# A minibinder against an ArsR-type helix-turn-helix domain

The binder covered a largely helical, hydrophobic surface of an HTH arsR-type domain-containing protein from Methylobacteriaceae. Aromatic and aliphatic side chains lined this surface, with a few polar groups among them. The binder had 64 residues in three helices.

Target sequence: MEPSRPFASRRLLRAIEAALGRDGSITPLSLAELPKKMGVLSQEKRFLTFTFLLHAPSALTSQEIAEAIKDQHSNVLRNLHVLTAENLLVVEQDPVTSIYRYAINRITVGQIVAYFTVT

Starting binder: MLTIDQRAALIAFLLVPPYMARSGGNPKLFPKIASKTLKEAKEALENDDKEKLDEFNKIIMEAL

Co-folded model of the target and the binder:
């Protein structure tokens, strides 16, 4: 499978955009960057946090995430900070309420998907 | 070169969305599905379970 039909084409980029709702061109994540991001995601609670946000239709608060994955709020916050530092998430603060919400970094996700399908 | 844990995270990350879709997107099932998927990906890699790994790849490629 791996060597016979690589997905390094415009068709791949369109499929990624359709499946994840992103636009624009996507450069595969480099071999220098991929191991660190996957290492961060290999810890179960960070994996649960990240993949829940991948499925989520909108940005969520740390409390909403903690309830969804059944984890302590302080652990969720710690994991959100790690994921954000690795550019796996983006964080926004409501300018009126000061509430923080987290979402997947769609560019980074696209780069990971592009790496998988090219290699 | 990715370690087994890093490869498991990559495979499982790509599998969770299609597995959640198959469950109807029920949020109560998410923690179990996500944890099981990560564990299954790691076990398949550790055991060199080629049939399971091929199945994962087919599911991922259909979702993309």
């Amino acid at each position: 499978m791996e060597p016979s039909r690589p997905f390094a084409s415009r068709r791949l980029l369109r499929a990624i955009e359709a499946a994840l709702g992103r636009d624009g061109s996507i450069t595969p994540l480099s071999l220098a960057e991929l191991p660190k991001k996957m290492g961060v995601l290999s810890q179960e609670k960070r994996f649960l946090t990240f993949t829940f946000l991948l499925h989520a239709p909108s940005a969520l608060t740390s409390q909403e995430i903690a309830e969804a994955i059944k984890d302590q709020h302080s652990n969720v916050l710690r994991n959100l900070h790690v994921l954000t530092a690795e550019n796996l998430l983006v964080v926004e603060q409501d300018p009126v309420t000061s509430i923080y919400r987290y979402a997947i970094n769609r560019i980074t996700v696209g780069q990971i998907v592009a790496y998988f399908t090219v290699t | 070169m990715l370690t087994i844990d890093q490869r498991a995270a990559l495979i499982a990350f790509l599998l969770v969305p299609p597995y959640m879709a198959r469950s109807g997107g029920n949020p109560k099932l998410f923690p179990k599905i996500a944890s099981k998927t990560l564990k299954e990906a790691k076990e398949a890699l550790e055991n060199d379970d080629k049939e399971k790994l091929d199945e994962f790849n087919k599911i991922i490629m259909e979702a993309l």

All structures and binding effects here were computed, not measured, and may be mistaken. Each step mutated the parent sequence, meaning the best binder so far, and was compared with it.

## The edges near target Phe52 and Ser9

Step 1 was Pro27Ile, in the binder's second helix, where the proline had no lasting contact with the target. The result was a large predicted gain. Ile27 lay against target Phe52 and His55, probably covering ring surfaces that the compact proline could not reach. The mutation entered the parent sequence.

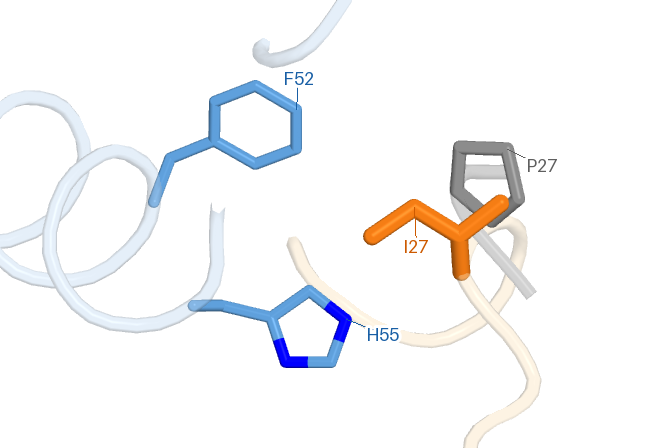
Pro27Ile beside target Phe52 and His55, with the old side chain gray, the new one orange and target residues blue. These views use one predicted model apiece and draw its polar contacts as dashes; the text follows the consensus of the predictions, so the two can differ.

Step 2, Ala63Ser, changed a third-helix residue that only grazed target Ser9. It gave a predicted loss and was dropped. The serine brushed target Leu13 instead. Such light contacts explained little, though serine's lower helix propensity may have mattered.

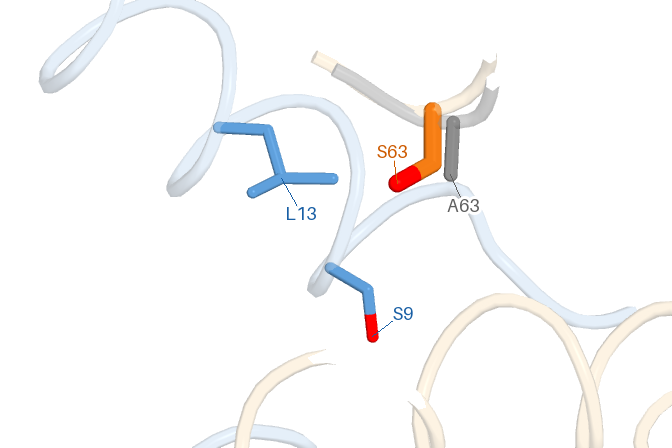
Ala63Ser with target Ser9 and Leu13.

## Around target Pro35, Glu44 and Phe50

In step 3, Leu2Ile altered the binder's N-terminal loop, where leucine rested on target Leu34 and Pro35. A large predicted loss followed, and the binder could no longer be placed reliably. Isoleucine is as large as leucine but branches nearer the backbone, so the site appeared sensitive to shape.

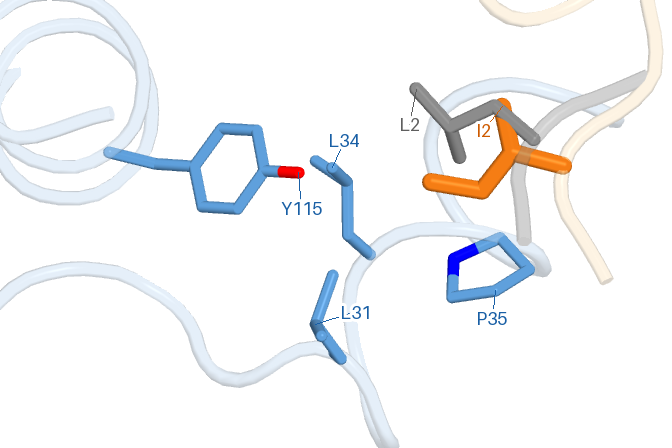
Leu2Ile with target Leu31, Leu34, Pro35 and Tyr115.

Step 4 combined Pro18Ile/Ser35Trp. Pro18, in the first helix, had no persistent target contact, while Ser35, in the second, hydrogen-bonded to target Glu44. The pair produced a large predicted loss, with no dependable binding mode. Trading a small hydroxyl for a bulky indole may have disrupted the Glu44 contact, but neither mutation was tried alone.

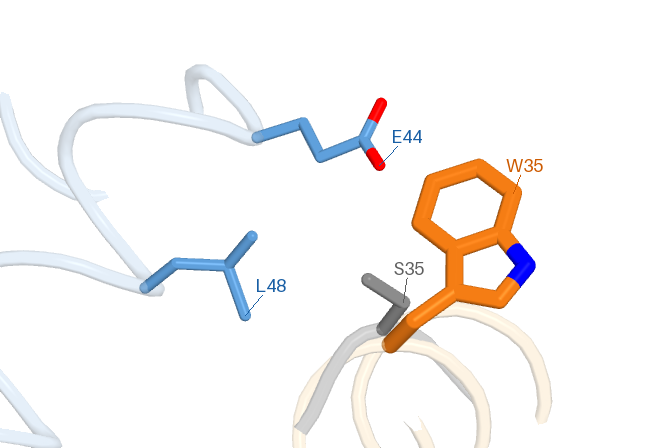
Ser35Trp with target Glu44 and Leu48.

Phe13Tyr, step 5, added a hydroxyl to a first-helix ring nestled among target Phe50, Leu54, Val109 and Ile112. The predicted loss was large, and the complex became uncertain. This hydrophobic pocket probably offered the hydroxyl neither room nor a hydrogen-bond partner.

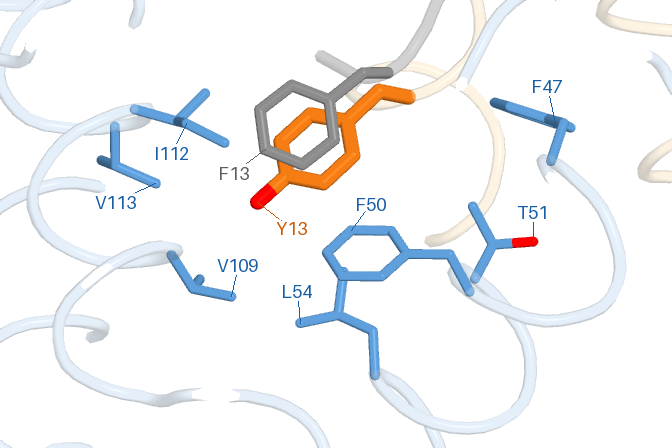
Phe13Tyr among target Phe47, Phe50, Leu54, Val109 and Ile112.

Step 6 tried Leu2Phe at the loop position touching target Leu34 and Pro35. This was a large predicted loss. The ring kept those contacts and reached target Tyr115, while binder Phe13 lost target Val109 and binder Ile27 lost target His55. The extra bulk may have nudged the whole binder, at a cost that the added contact did not repay.

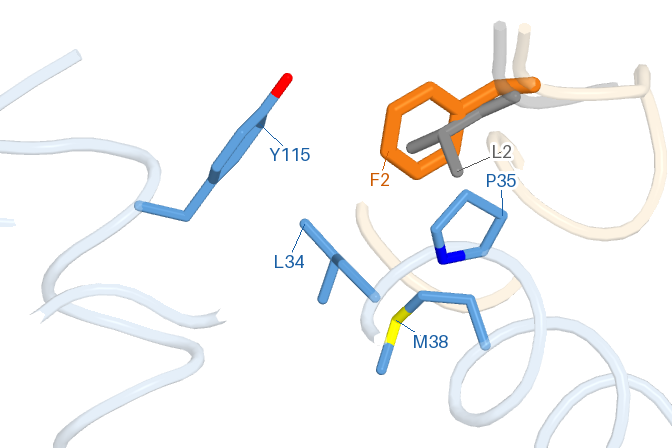
Leu2Phe with target Leu34, Pro35, Met38 and Tyr115.

Step 7 made Gln6Val in the first helix. The glutamine had hydrogen-bonded to the backbone of target Pro35 and lain against that residue, Met38 and Gly39. The mutation brought a large predicted loss and left the binder's position unresolved. Valine is shorter and has no side-chain hydrogen-bond donor, so it probably could not replace this anchor.

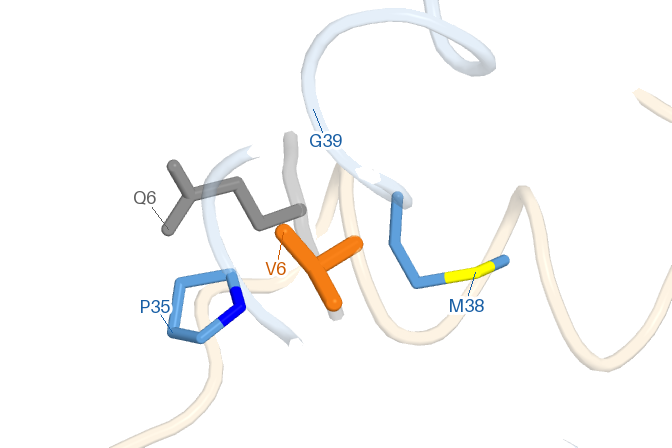
Gln6Val with target Pro35, Met38 and Gly39.

## Target Phe47, Phe116 and their neighbors

Step 8 paired Leu38Phe/Asn57Phe. Leu38, in the second helix, sat against target Glu44 and Phe47, and Asn57, in the third, skimmed target Phe116. Together they gave a large predicted loss. Binder Phe38 touched target Ser42 and Phe47, and binder Phe57 settled on target Phe116, but binder Ala34 lost target Leu48. Either ring may have disturbed the fit of the helices.

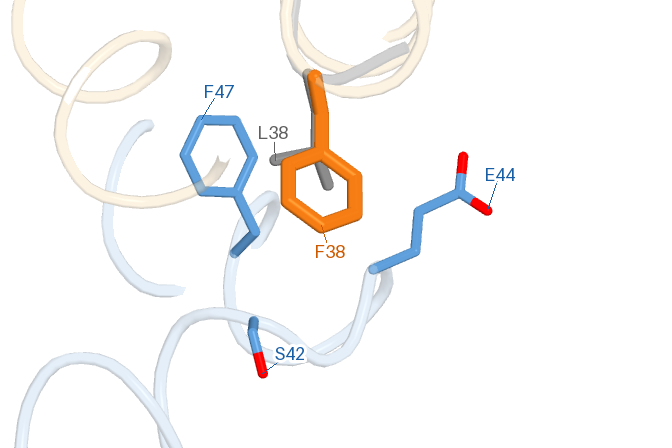
Leu38Phe with target Ser42, Glu44 and Phe47.

In step 9, Ala9Lys/Ile60Tyr replaced a first-helix alanine lying against target Leu41 and Ser42, and a third-helix isoleucine touching target Phe116. The outcome was a large predicted loss, with the binder docked differently. Lys9 now met target Val113, Phe116 and Thr117, hydrogen-bonding to the last, while Tyr60 met target Pro6, Phe7, Phe47 and Thr51. The original arrangement probably could not accommodate one or both of the larger side chains.

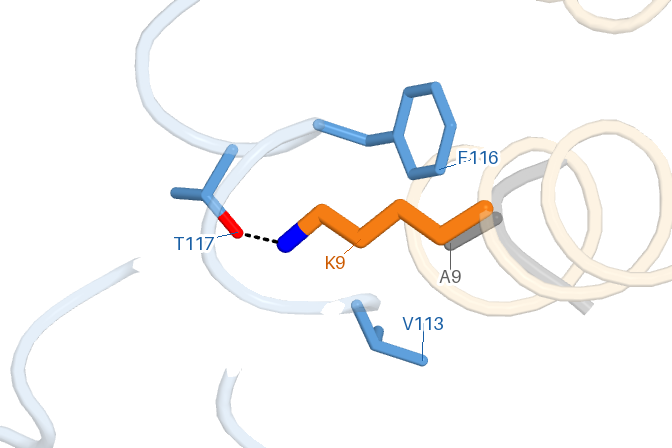
Ala9Lys with target Val113, Phe116 and Thr117, the two binders overlaid.

Ala34Ile, step 10, enlarged a second-helix residue that touched target Leu48 in the parent sequence. It led to a large predicted loss, and no trustworthy complex emerged. The helix likely passed too close to the target here to admit a branched side chain.

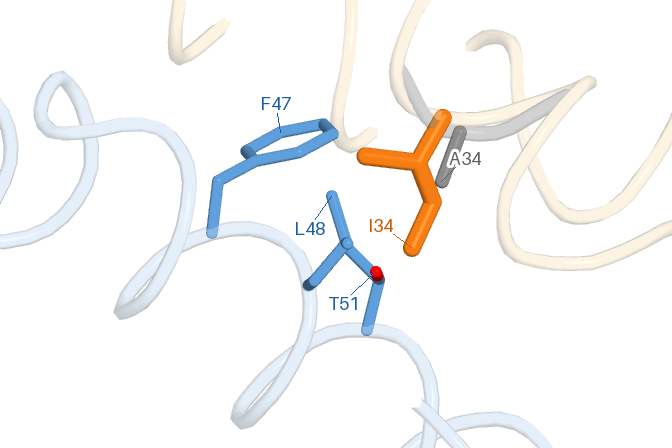
Ala34Ile overlaid on the parent complex, with target Phe47, Leu48 and Thr51.

## Along the first helix and its surroundings

Step 11 was Leu2Val, shortening the loop residue that rested on target Leu34 and Pro35. The predicted loss was large, and the binder's placement was unreliable. With isoleucine and phenylalanine also faring poorly, the site seemed to need leucine's particular reach and shape, beyond hydrophobicity alone.

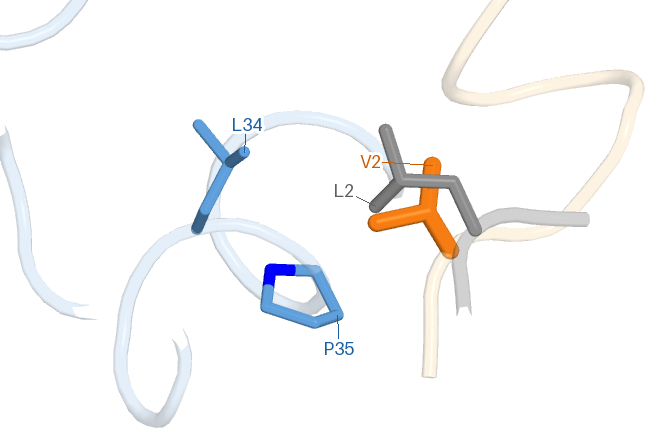
Leu2Val overlaid on the parent complex, with target Leu34 and Pro35.

Step 12 introduced Pro17Arg in the first helix, where proline contacted target Ala8 and Leu12. A predicted loss resulted. The arginine lay against target His55 instead. Binder Pro31 gained target Ile69, while binder Phe13 lost target Val109 and binder Ile27 lost target His55. A long, charged side chain may have suited the nonpolar patch less well than the rigid proline.

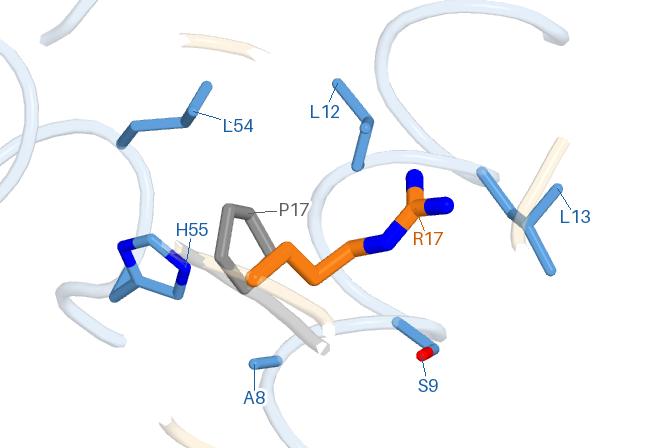
Pro17Arg with target Ala8, Leu12, Leu54 and His55.

Leu14Ala, step 13, trimmed a first-helix side chain resting on target Phe116. It registered as a predicted loss. Alanine still touched the ring, but a methyl group presumably buried less of it than leucine had.

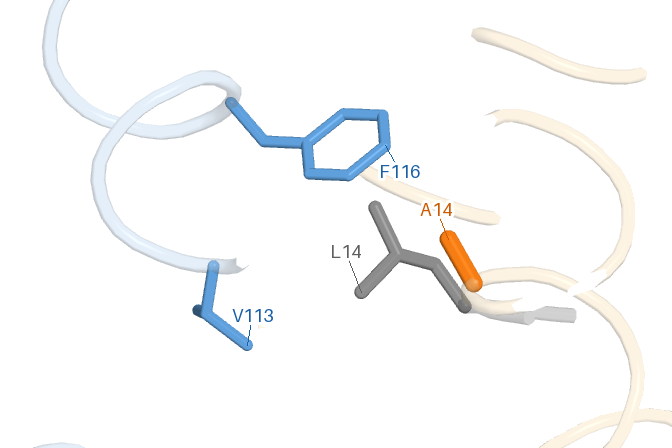
Leu14Ala with target Val113 and Phe116.

Step 14 made Phe30Met/Ala34Tyr in the adjacent second helix. Phe30 had lain against target Thr51 and Phe52, and Ala34 against target Leu48. The combination caused a large predicted loss, with no well-defined binding mode. Crowding at position 34 would agree with the isoleucine result, though the methionine's share could not be separated.

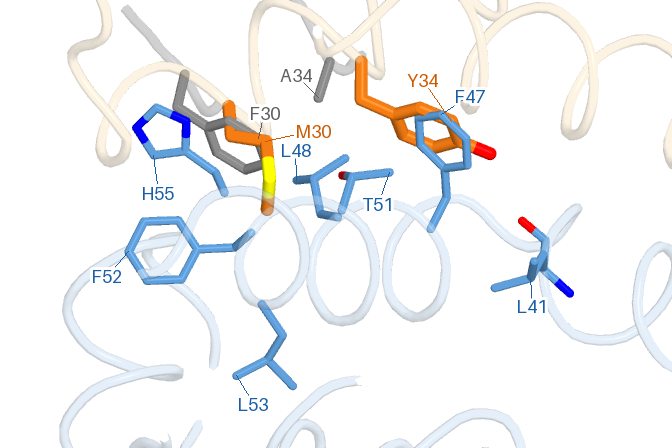
Phe30Met/Ala34Tyr overlaid on the parent complex, with target Phe47, Leu48, Thr51 and Phe52.

Step 15, Leu2Asn/Phe13His, put polar groups in place of the leucine on target Leu34 and Pro35 and the phenylalanine among target Phe50, Leu54, Val109 and Ile112. There was a large predicted loss, and the docking became uncertain. Both sites had been sensitive to single mutations, so either polar group could have been responsible.

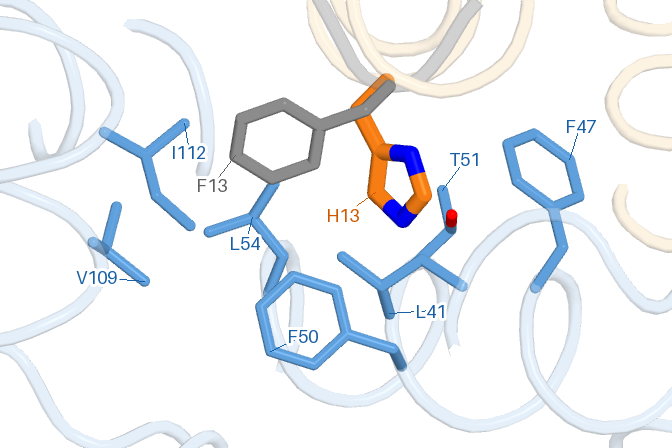
Phe13His with target Phe47, Phe50, Leu54, Val109 and Ile112.

In step 16, Ala12Trp replaced a first-helix methyl group that touched target Phe47. The swap ended in a large predicted loss, without a credible placement of the binder. The target's ring probably already filled the space that an indole would need.

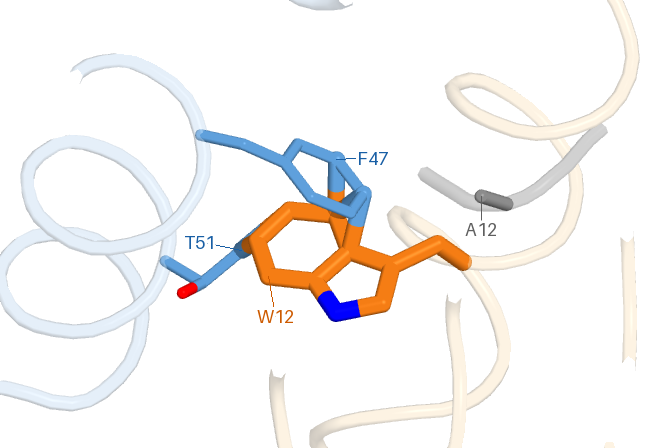
Ala12Trp with target Phe47 and Thr51.

## The periphery and the rim near target Thr51

Step 17 combined Arg22Lys/Ala41Val, in the first and second helices, where neither residue kept up a contact with the target. The pair yielded a predicted gain and joined the parent sequence. The new side chains also stayed clear of the target. Binder Pro31 gained target Ile69 and binder Leu64 gained target Leu12, while binder Phe13, Ile27 and Leu38 lost target Val109, His55 and Glu44, respectively. These mixed shifts did not explain the result, and neither mutation could be credited alone.

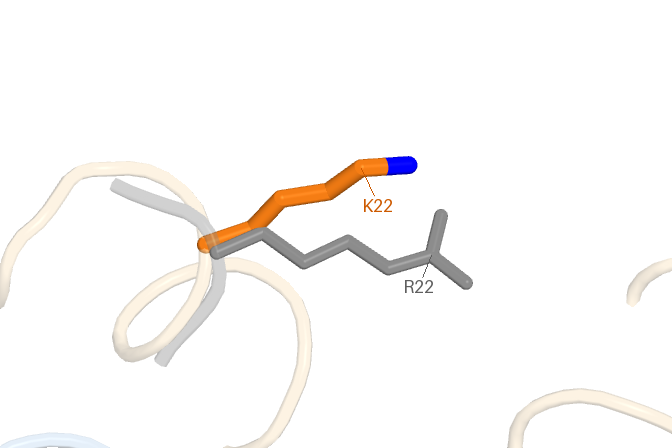
Arg22Lys, with no target residue near enough to be drawn.

Step 18 was Phe30Glu, replacing a second-helix ring that by then touched target Leu48, Thr51, Phe52 and Ile69. It delivered a predicted gain and was carried forward. Glu30 hydrogen-bonded to target Thr51 and the backbone of Phe52, and lay against both residues and His55. Binder Phe13 regained target Val109, and binder Val16 and Pro17 reached target His55. The slimmer side chain and its polar contacts may have let the binder seat more closely.

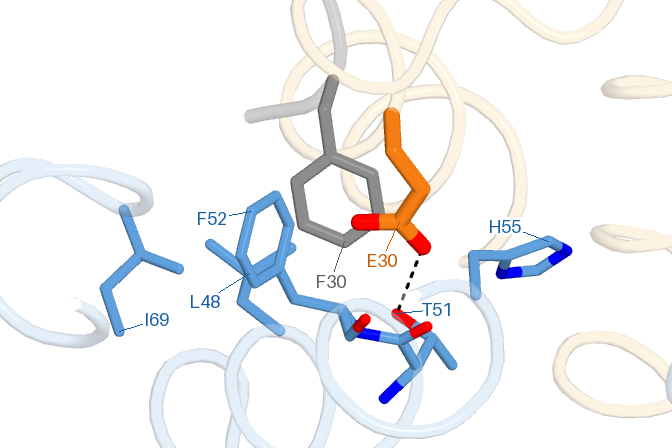
Phe30Glu with target Leu48, Thr51, Phe52, His55 and Ile69.

Lys22Tyr, step 19, changed a first-helix residue with no sustained target contact. It was set aside after a large predicted loss. Tyrosine made no lasting contact either. Binder Phe13 lost target Val109, and binder Met20 and Ile27 no longer touched target His55. Similar shifts had accompanied the gain in step 17, so the cause remained unclear.

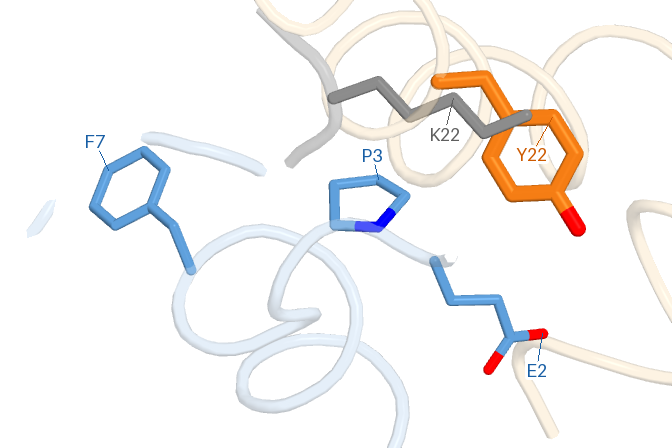
Lys22Tyr with target Glu2, Pro3 and Phe7.

## What the target favored

The best design carried Arg22Lys/Pro27Ile/Phe30Glu/Ala41Val. It showed a large predicted gain over the starting binder, and its interface was modelled with confidence.

Final binder: MLTIDQRAALIAFLLVPPYMAKSGGNIKLEPKIASKTLKEVKEALENDDKEKLDEFNKIIMEAL

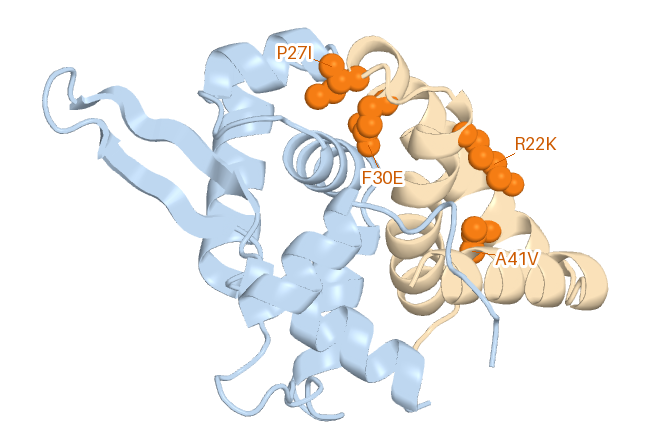
The final complex, with the target pale blue, the binder pale orange and side chains that differ from the start as orange spheres.

The predictions favored a closely fitted hydrophobic center. Binder Phe13 filled the pocket formed by target Phe47, Phe50, Leu54, Val109 and Ile112, and binder Leu14 covered target Phe116 along with binder Leu10, Ile60 and Met61. At one end, binder Leu2 fitted target Leu34 and Pro35, while binder Gln6 hydrogen-bonded to the Pro35 backbone. Small alanines suited binder positions 12 and 34, beside target Phe47.

At the rim, the predictions favored an aliphatic isoleucine at binder position 27, against target Phe52 and His55, and a hydrogen-bonding glutamate at position 30, by target Thr51. Proline was preferred to arginine at position 17. Binder Ala9, Ser35 and Leu38 also stayed, though they were only changed in pairs, so the evidence for each was weaker.

The predictions disfavored polar groups in the Phe13 pocket, other shapes at position 2, removal of the Gln6 amide, trimming of Leu14 and bulk at positions 12 and 34. Serine at 63 and tyrosine at 22 were also computed to be unfavorable, despite making little or no contact with the target.